# Fitting a nanobody to an acidic helical surface

How can a binder grip a surface rich in carboxylates? Burying these charged groups strips away their water, a cost that hydrogen bonds or opposite charges must repay. That is the problem at this largely helical site on a ferritin/DPS domain-containing protein from Candidatus Gracilibacteria. Every structure and binding effect described here is a computer's prediction, not a measurement.

Target: MQTLNRLNHIIADMTVLAQKTRLCHWNVEGPGFLDYHEFFGELYDFFSDEVDEFAERIRALNAYPVATYAKMLEISHFKEEETIPSSKMVAVLLEDIETMANEIRSWIPDEDDAITQDMYIGLVTTLDKKVWMLRAMTKPGVQ

Starting nanobody: EVQLVESGGGLVQAGGSLRLSCVASGIDVDDASLAWYRQPPGNERDWVATIGIYNTVYADSVKGRFTVSRDNAKNTLYLQMNSLEPEDTATYYCWDNLDSIWGQGTLVTVSS

Structure prediction before any mutation:
């Protein structure tokens, strides 16, 4: 069922991104540390919470969600990172989150299950906000 | 400053192929997060594919038919479009995610 495959893809992507943002939260250094540390912390919590929401949607559809990290890594487009330099953390997350938002947005027009379609719209709405915030962080500030 | 210039658009019959180019200046395509979008006549701009630093991902509507690639020597991003359908008719844009820069677009018309 295409709907179930897409929901599992979201779960896998968000699981990989939760860990990637957790890595950023742990390891960020330099000017602005407290702001970045807090933002990355909130971001990985967001991904973790959304995994639960989408897994429960699969259960409500009388199916079982993907449950192992090995299978999630096979499904996800996103690569794990052992290290990310602090200067690259925002750029890495911006690309990943914008890519995920674009892919999910492209599913909205042909999702036949109205409740799942609404969940896609809600997630993309929030992801677009994260993209805006991350992109703003890449700009030179007021000096 | 970053500039992106698309080219290679034109009229092509359904089932045909076309390769679009996006020549970059002010950035290295090897280090850039780039994407292709398209705007069908009278519609919003739709994402086609990302060729980023870390990801290469395609919209479902083009998977298996379109391929993105880079040529670092020419500082150029390519979109190879095969098995074209009339629904692929659009202005195609190159996008630089990190710099928030669009190209000017190149028109592709697919006739039935």
């Amino acid at each position: 069922m295409q709907t179930l495959n897409r929901l599992n893809h979201i779960i896998a992507d968000m699981t990989v991104l939760a860990q990637k943002t957790r890595l950023c939260h742990w390891n960020v250094e330099g000017p602005g540390f407290l702001d970045y540390h807090e933002f990355f912390g909130e971001l990985y919590d967001f991904f973790s919470d959304e995994v639960d929401e989408f897994a429960e949607r699969i259960r409500a559809l009388n199916a079982y969600p993907v449950a192992t990290y090995a299978k999630m890594l096979e499904i996800s487009h996103f690569k794990e990172e052992e290290t990310i330099p602090s200067s690259k953390m925002v750029a890495v997350l911006l690309e990943d989150i914008e890519t995920m938002a674009n892919e999910i947005r492209s599913w909205i027009p042909d999702e036949d299950d109205a409740i799942t379609q609404d969940m896609y719209i809600g997630l993309v709405t929030t992801l677009d906000k994260k993209v805006w915030m991350l992109r703003a962080m890449t700009k030179p500030g007021v000096q | 400053e970053v500039q992106l210039v698309e080219s290679g658009g034109g009229l092509v019959q359904a089932g045909g192929s076309l390769r679009l180019s996006c020549v970059a200046s002010g950035i290295d395509v090897d280090d850039a997060s780039l994407a292709w979008y398209r705007q069908p006549p009278g519609n919003e701009r739709d994402w086609v594919a990302t060729i980023g630093i870390y990801n290469t991902v395609y919209a479902d509507s083009v998977k298996g038919r379109f391929t993105v690639s880079r040529d670092n020597a020419k500082n150029t991003l390519y979109l190879q479009m095969n098995s074209l359908e009339p629904e692929d008719t659009a202005t195609y844009y190159c996008w630089d995610n990190l710099d928030s820069i669009w190209g000017q677009g190149t028109l592709v018309t697919v006739s039935s």

Numbering runs sequentially along each chain, without an antibody scheme. Changes are always in the nanobody, and the residues they contact belong to the target. Each mutant is built from, and compared with, the working design, the best so far.

## 1. Ser100Tyr

Q: In CDR3, Ser100 hydrogen-bonds to target Arg135. What happens with tyrosine here?

A: The change is predicted to diminish binding sharply. No reliable complex emerges, perhaps because the ring needs too much room.

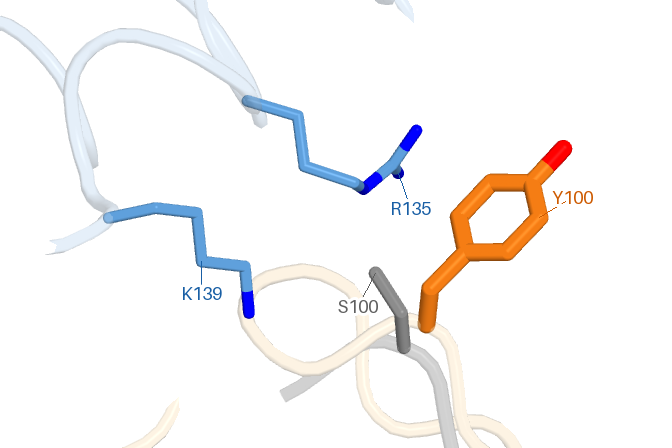
Ser100Tyr near target Arg135 and Lys139, with the old side chain gray, the new one orange and target residues blue. These views use one predicted model apiece and draw its polar contacts as dashes; the text counts only contacts that most of the models share.

## 2. Ser33Arg

Q: CDR1's Ser33 rests against target Glu95 and hydrogen-bonds to it. How does arginine fare?

A: Predicted binding diminishes steeply, and the nanobody cannot be placed with confidence. Although the charges are complementary, arginine is probably too long for such close quarters.

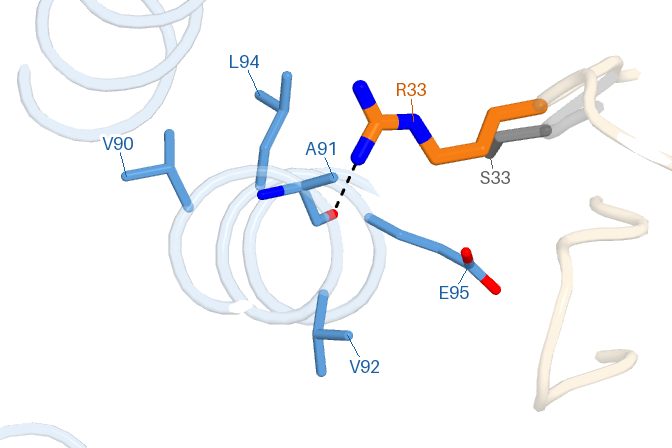
Ser33Arg near target Val92, Leu94 and Glu95.

## 3. Tyr54Gln and Asn55Arg

Q: In CDR2, Tyr54 lies against target Val92 and Glu95, while Asn55 touches Phe78 and hydrogen-bonds to Glu95 and Asp96. What do glutamine at 54 and arginine at 55 bring?

A: Together they are predicted to diminish binding. Arg55 forms a salt bridge with Asp96 and meets His77 and Phe78, but Gln54 only grazes the target. Both positions lose hydrogen bonds to Glu95, which may outweigh the gains.

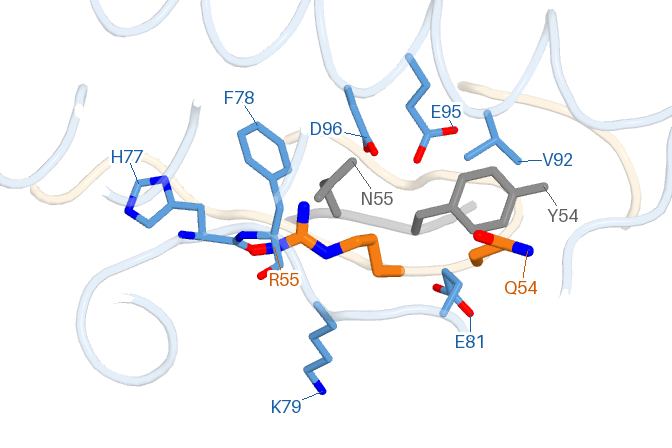
Tyr54Gln and Asn55Arg near target His77, Phe78, Val92, Glu95 and Asp96.

## 4. Tyr54Arg and Asn55Tyr

Q: Starting from those same contacts around Glu95, what if 54 becomes arginine and 55 tyrosine?

A: This pair is predicted to boost binding and enters the working design. Arg54 lies along Lys79 and forms a salt bridge with Glu81. Tyr55 nestles against Phe78, Glu95 and Thr99 and hydrogen-bonds to Asp96. Tyrosine plausibly suits this mixed polar and nonpolar patch, though either change could be responsible.

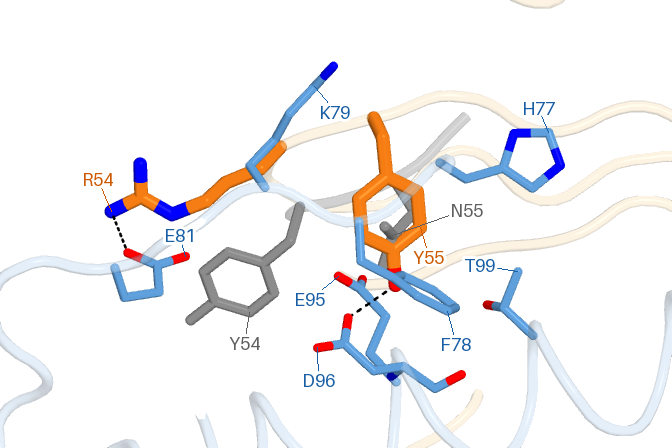
Tyr54Arg and Asn55Tyr near target Phe78, Lys79, Glu81, Asp96 and Thr99.

## 5. Asp31Glu and Tyr55Ser

Q: CDR1's Asp31 has no steady partner, while Tyr55 spans target Phe78, Glu95, Asp96 and Thr99. What follows from glutamate at 31 and serine at 55?

A: Binding is predicted to diminish greatly. Glu31 also lacks a partner, and Ser55 merely brushes the surface. Although binder Asn97 gains contact with Leu94, losing the ring is the likelier influence.

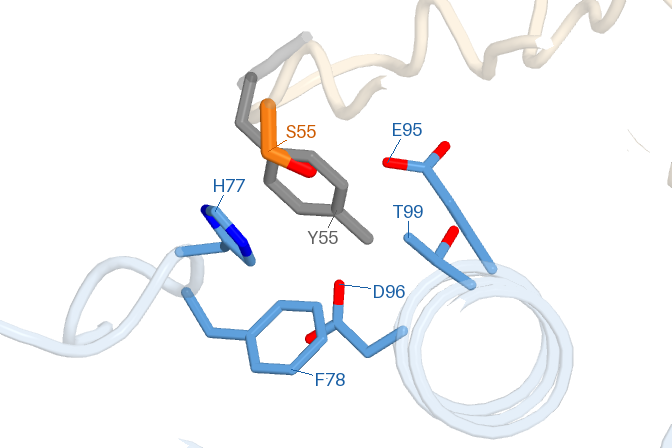
Tyr55Ser near target Phe78, Glu95, Asp96 and Thr99.

## 6. Thr50Phe

Q: CDR2's Thr50 lightly touches target Thr99 and Asn102. What would phenylalanine do?

A: It is predicted to diminish binding severely, leaving no dependable binding orientation. Light contact need not mean there is space for a ring.

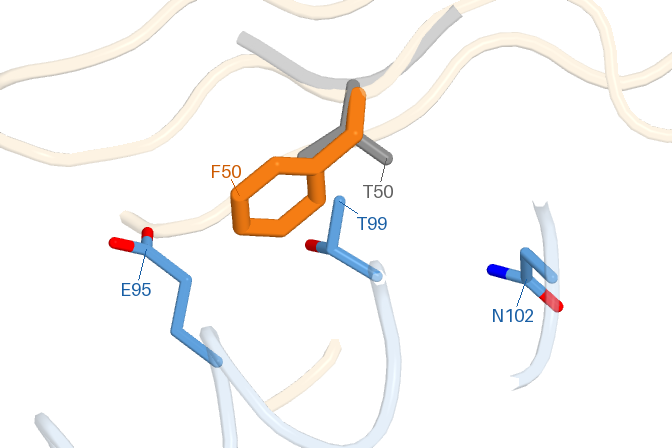
Thr50Phe laid onto the earlier design's pose, near target Glu95, Thr99 and Asn102.

## 7. Asp99Ser and Ser100Leu

Q: In CDR3, Asp99 grazes target Lys139 and Ser100 hydrogen-bonds to Arg135. How do serine at 99 and leucine at 100 compare?

A: The prediction is diminished binding. Ser99 has no steady partner, and Leu100 leans on Arg135 without a hydrogen bond. Binder Trp95 gains contact with Glu98 while binder Leu98 leaves Ala91, suggesting an unfavorable shift of the loop.

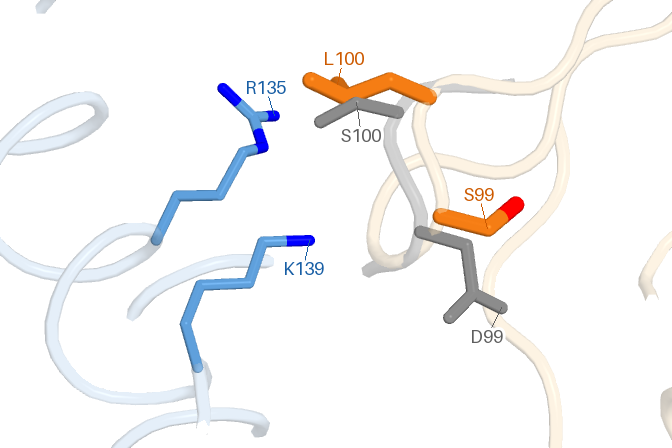
Asp99Ser and Ser100Leu near target Arg135 and Lys139.

## 8. Thr50Arg and Tyr55Leu

Q: Thr50 skims target Thr99 and Asn102, and Tyr55 covers Phe78 and hydrogen-bonds to Asp96. What about arginine at 50 with leucine at 55?

A: Expected binding diminishes sharply, with no trustworthy complex. Crowding at 50, loss of tyrosine's ring and hydroxyl, or both could explain it.

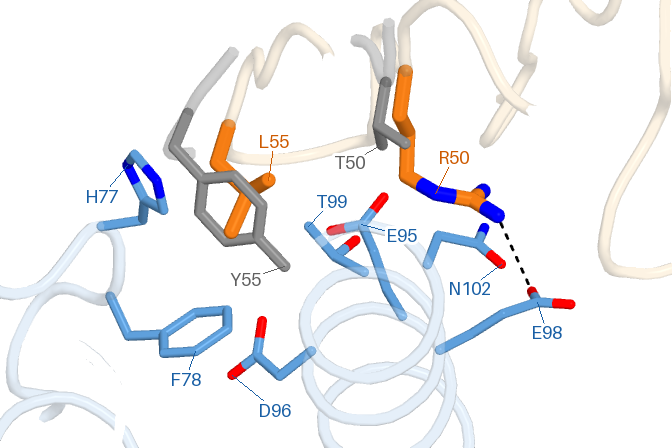
Thr50Arg and Tyr55Leu near target Phe78, Asp96, Thr99 and Asn102.

## 9. Ile53Arg

Q: CDR2's Ile53 holds target Glu95 through a backbone hydrogen bond. What does arginine do here?

A: A boost in binding is predicted, and Arg53 joins the working design. It keeps the backbone bond and adds a salt bridge to Glu95, probably offsetting that buried charge. Binder Arg54 also gains a hydrogen bond to Glu80's backbone, and binder Leu98 meets Thr138.

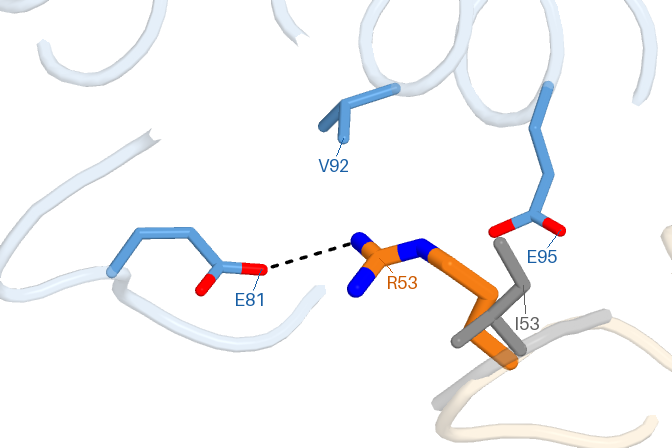
Ile53Arg near target Glu81, Val92 and Glu95.

## 10. Arg54Gln

Q: Arg54 contacts target Lys79, Glu80's backbone and the charge of Glu81. What happens with neutral glutamine?

A: Predicted binding is essentially unchanged, and the working design keeps arginine. Gln54 retains only the Lys79 contact, so the polar links seem dispensable, perhaps because water competes for them.

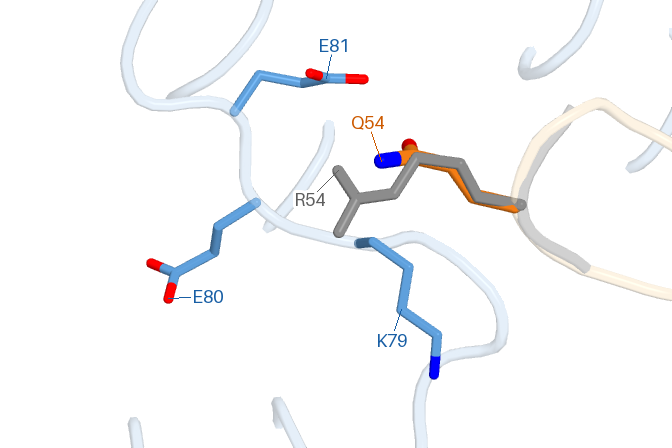
Arg54Gln near target Lys79, Glu80 and Glu81.

## 11. Arg53Leu, Tyr55Ser and Asn97Ile

Q: Arg53 pairs with target Glu95, Tyr55 spans Phe78 and Asp96, and CDR3's Asn97 hydrogen-bonds to Glu98 and Arg135. What if they become leucine, serine and isoleucine, respectively?

A: The trio is predicted to diminish binding. Leu53 loses the salt bridge, Ser55 makes only faint contact, and binder Arg54 shifts toward Val92 and Glu95. Ile97 settles against Leu94, Glu95 and Glu98. The CDR2 losses may dominate, leaving isoleucine's own effect unclear.

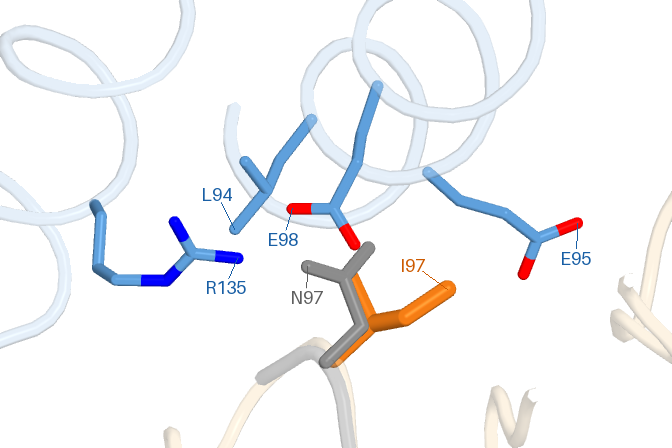
Asn97Ile near target Leu94, Glu95, Glu98 and Arg135.

## 12. Ser33Tyr, Arg54Trp and Val57Ile

Q: Ser33 bonds to target Glu95, Arg54 reaches Lys79 through Glu81, and CDR2's Val57 touches His77, Thr99 and Glu103. How do tyrosine, tryptophan and isoleucine fare in their respective places?

A: They are predicted to diminish binding drastically, and the nanobody's placement becomes uncertain. All add bulk; tyrosine at 33 is a suspect, given arginine's result there.

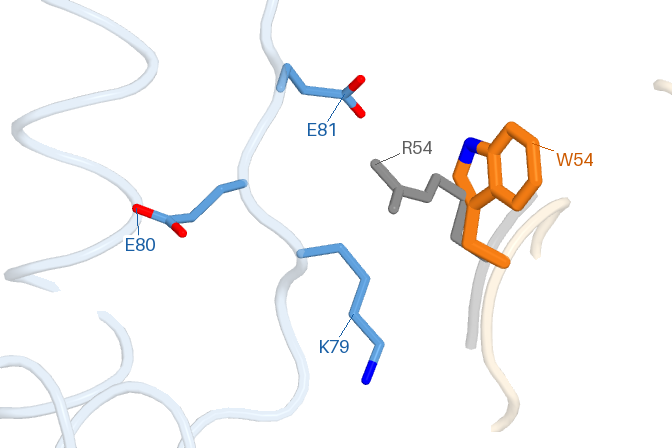
Arg54Trp laid onto the earlier design's pose, near target Lys79, Glu80 and Glu81.

## 13. Thr50Phe

Q: Thr50 still skims target Thr99 and Asn102. How does phenylalanine behave now that Arg53 is present?

A: Again, predicted binding diminishes sharply. This time the ring is modelled against Glu95 and Thr99. These contacts alone do not explain the loss, though covering a carboxylate with a nonpolar ring could be costly.

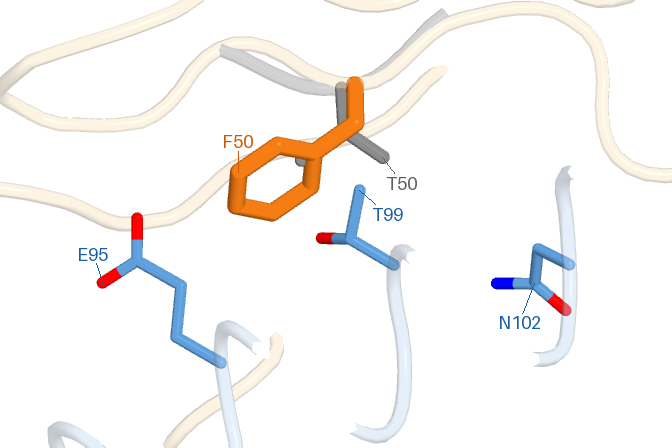
Thr50Phe near target Glu95, Thr99 and Asn102.

## 14. Ser33Asp, Asn97Ile and Leu98Ile

Q: Ser33 bonds to target Glu95, Asn97 bonds to Glu98 and Arg135, and Leu98 touches Thr138. What comes of aspartate at 33 with isoleucine at 97 and 98?

A: The combination is predicted to diminish binding greatly, yielding no reliable arrangement. Repulsion between Asp33 and target Glu95 is plausible, but no change is isolated.

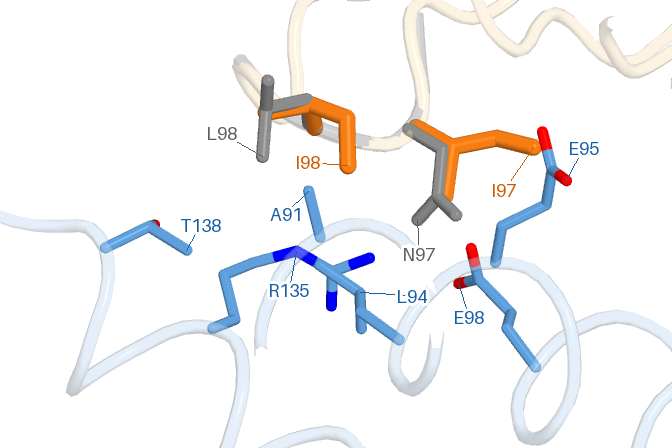
Asn97Ile and Leu98Ile laid onto the earlier design's pose, near target Leu94, Glu98, Arg135 and Thr138.

## 15. Thr56Ile, Asn97Ile and Ser100Gly

Q: CDR2's Thr56 has no steady partner, Asn97 bonds to target Glu98 and Arg135, and Ser100 bonds to Arg135. What about isoleucine at 56 and 97 with glycine at 100?

A: This set is predicted to boost binding and becomes the working design. Ile56 has no steady contact, and Gly100 only grazes Arg135 and Lys139. Ile97 fits against Leu94 and Glu98, keeping the backbone bond to Arg135. Binder Tyr55 gains a hydrogen bond to Glu95, Trp95 meets Glu98, and Asp99's backbone bonds to Lys139. CDR3 may seat more snugly, but the changes cannot be credited separately.

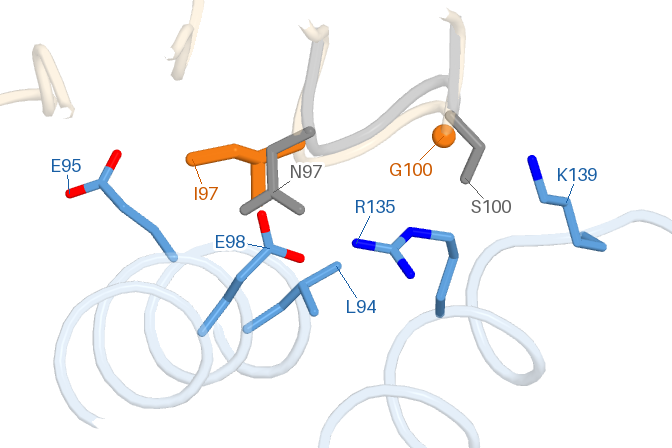
Asn97Ile and Ser100Gly near target Leu94, Glu98, Arg135 and Lys139.

## What this target wants

The best design carries Ile53Arg, Tyr54Arg, Asn55Tyr, Thr56Ile, Asn97Ile and Ser100Gly. Its interface is modelled confidently, and it is predicted to bind far better than the start.

Final nanobody: EVQLVESGGGLVQAGGSLRLSCVASGIDVDDASLAWYRQPPGNERDWVATIGRRYIVYADSVKGRFTVSRDNAKNTLYLQMNSLEPEDTATYYCWDILDGIWGQGTLVTVSS

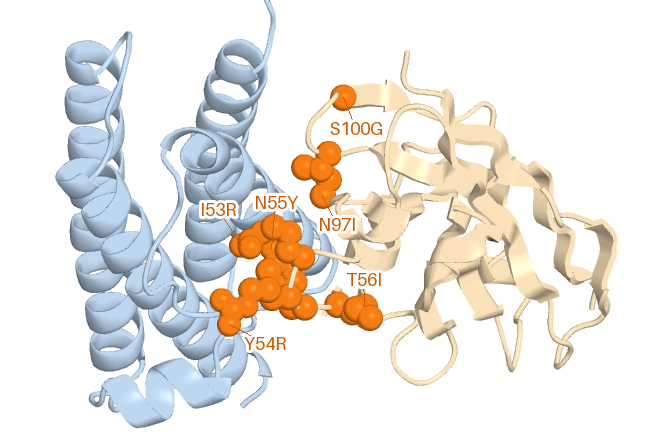
The final complex, with the target pale blue, the binder pale orange and side chains that differ from the start as orange spheres.

The predictions favor surrounding target Glu95 with a small hydrogen-bonding serine at binder position 33, arginine at 53 and tyrosine at 55, which also reaches Phe78 and Asp96. Position 54 accepts arginine or glutamine.

In CDR3, they favor a combination that includes nonpolar Ile97 against target Leu94 and a tiny residue at 100, with backbone bonds to Arg135 and Lys139. Framework contacts persist untested: binder Tyr37 and Trp47 meet target Asn102, and binder Asp60 pairs with target Arg6.

The predictions argue against bulk at 33, 50 and 100 and, less directly, against an acid at 33 or losing Tyr55. Even on this acidic surface, positive charge appears useful only where it fits.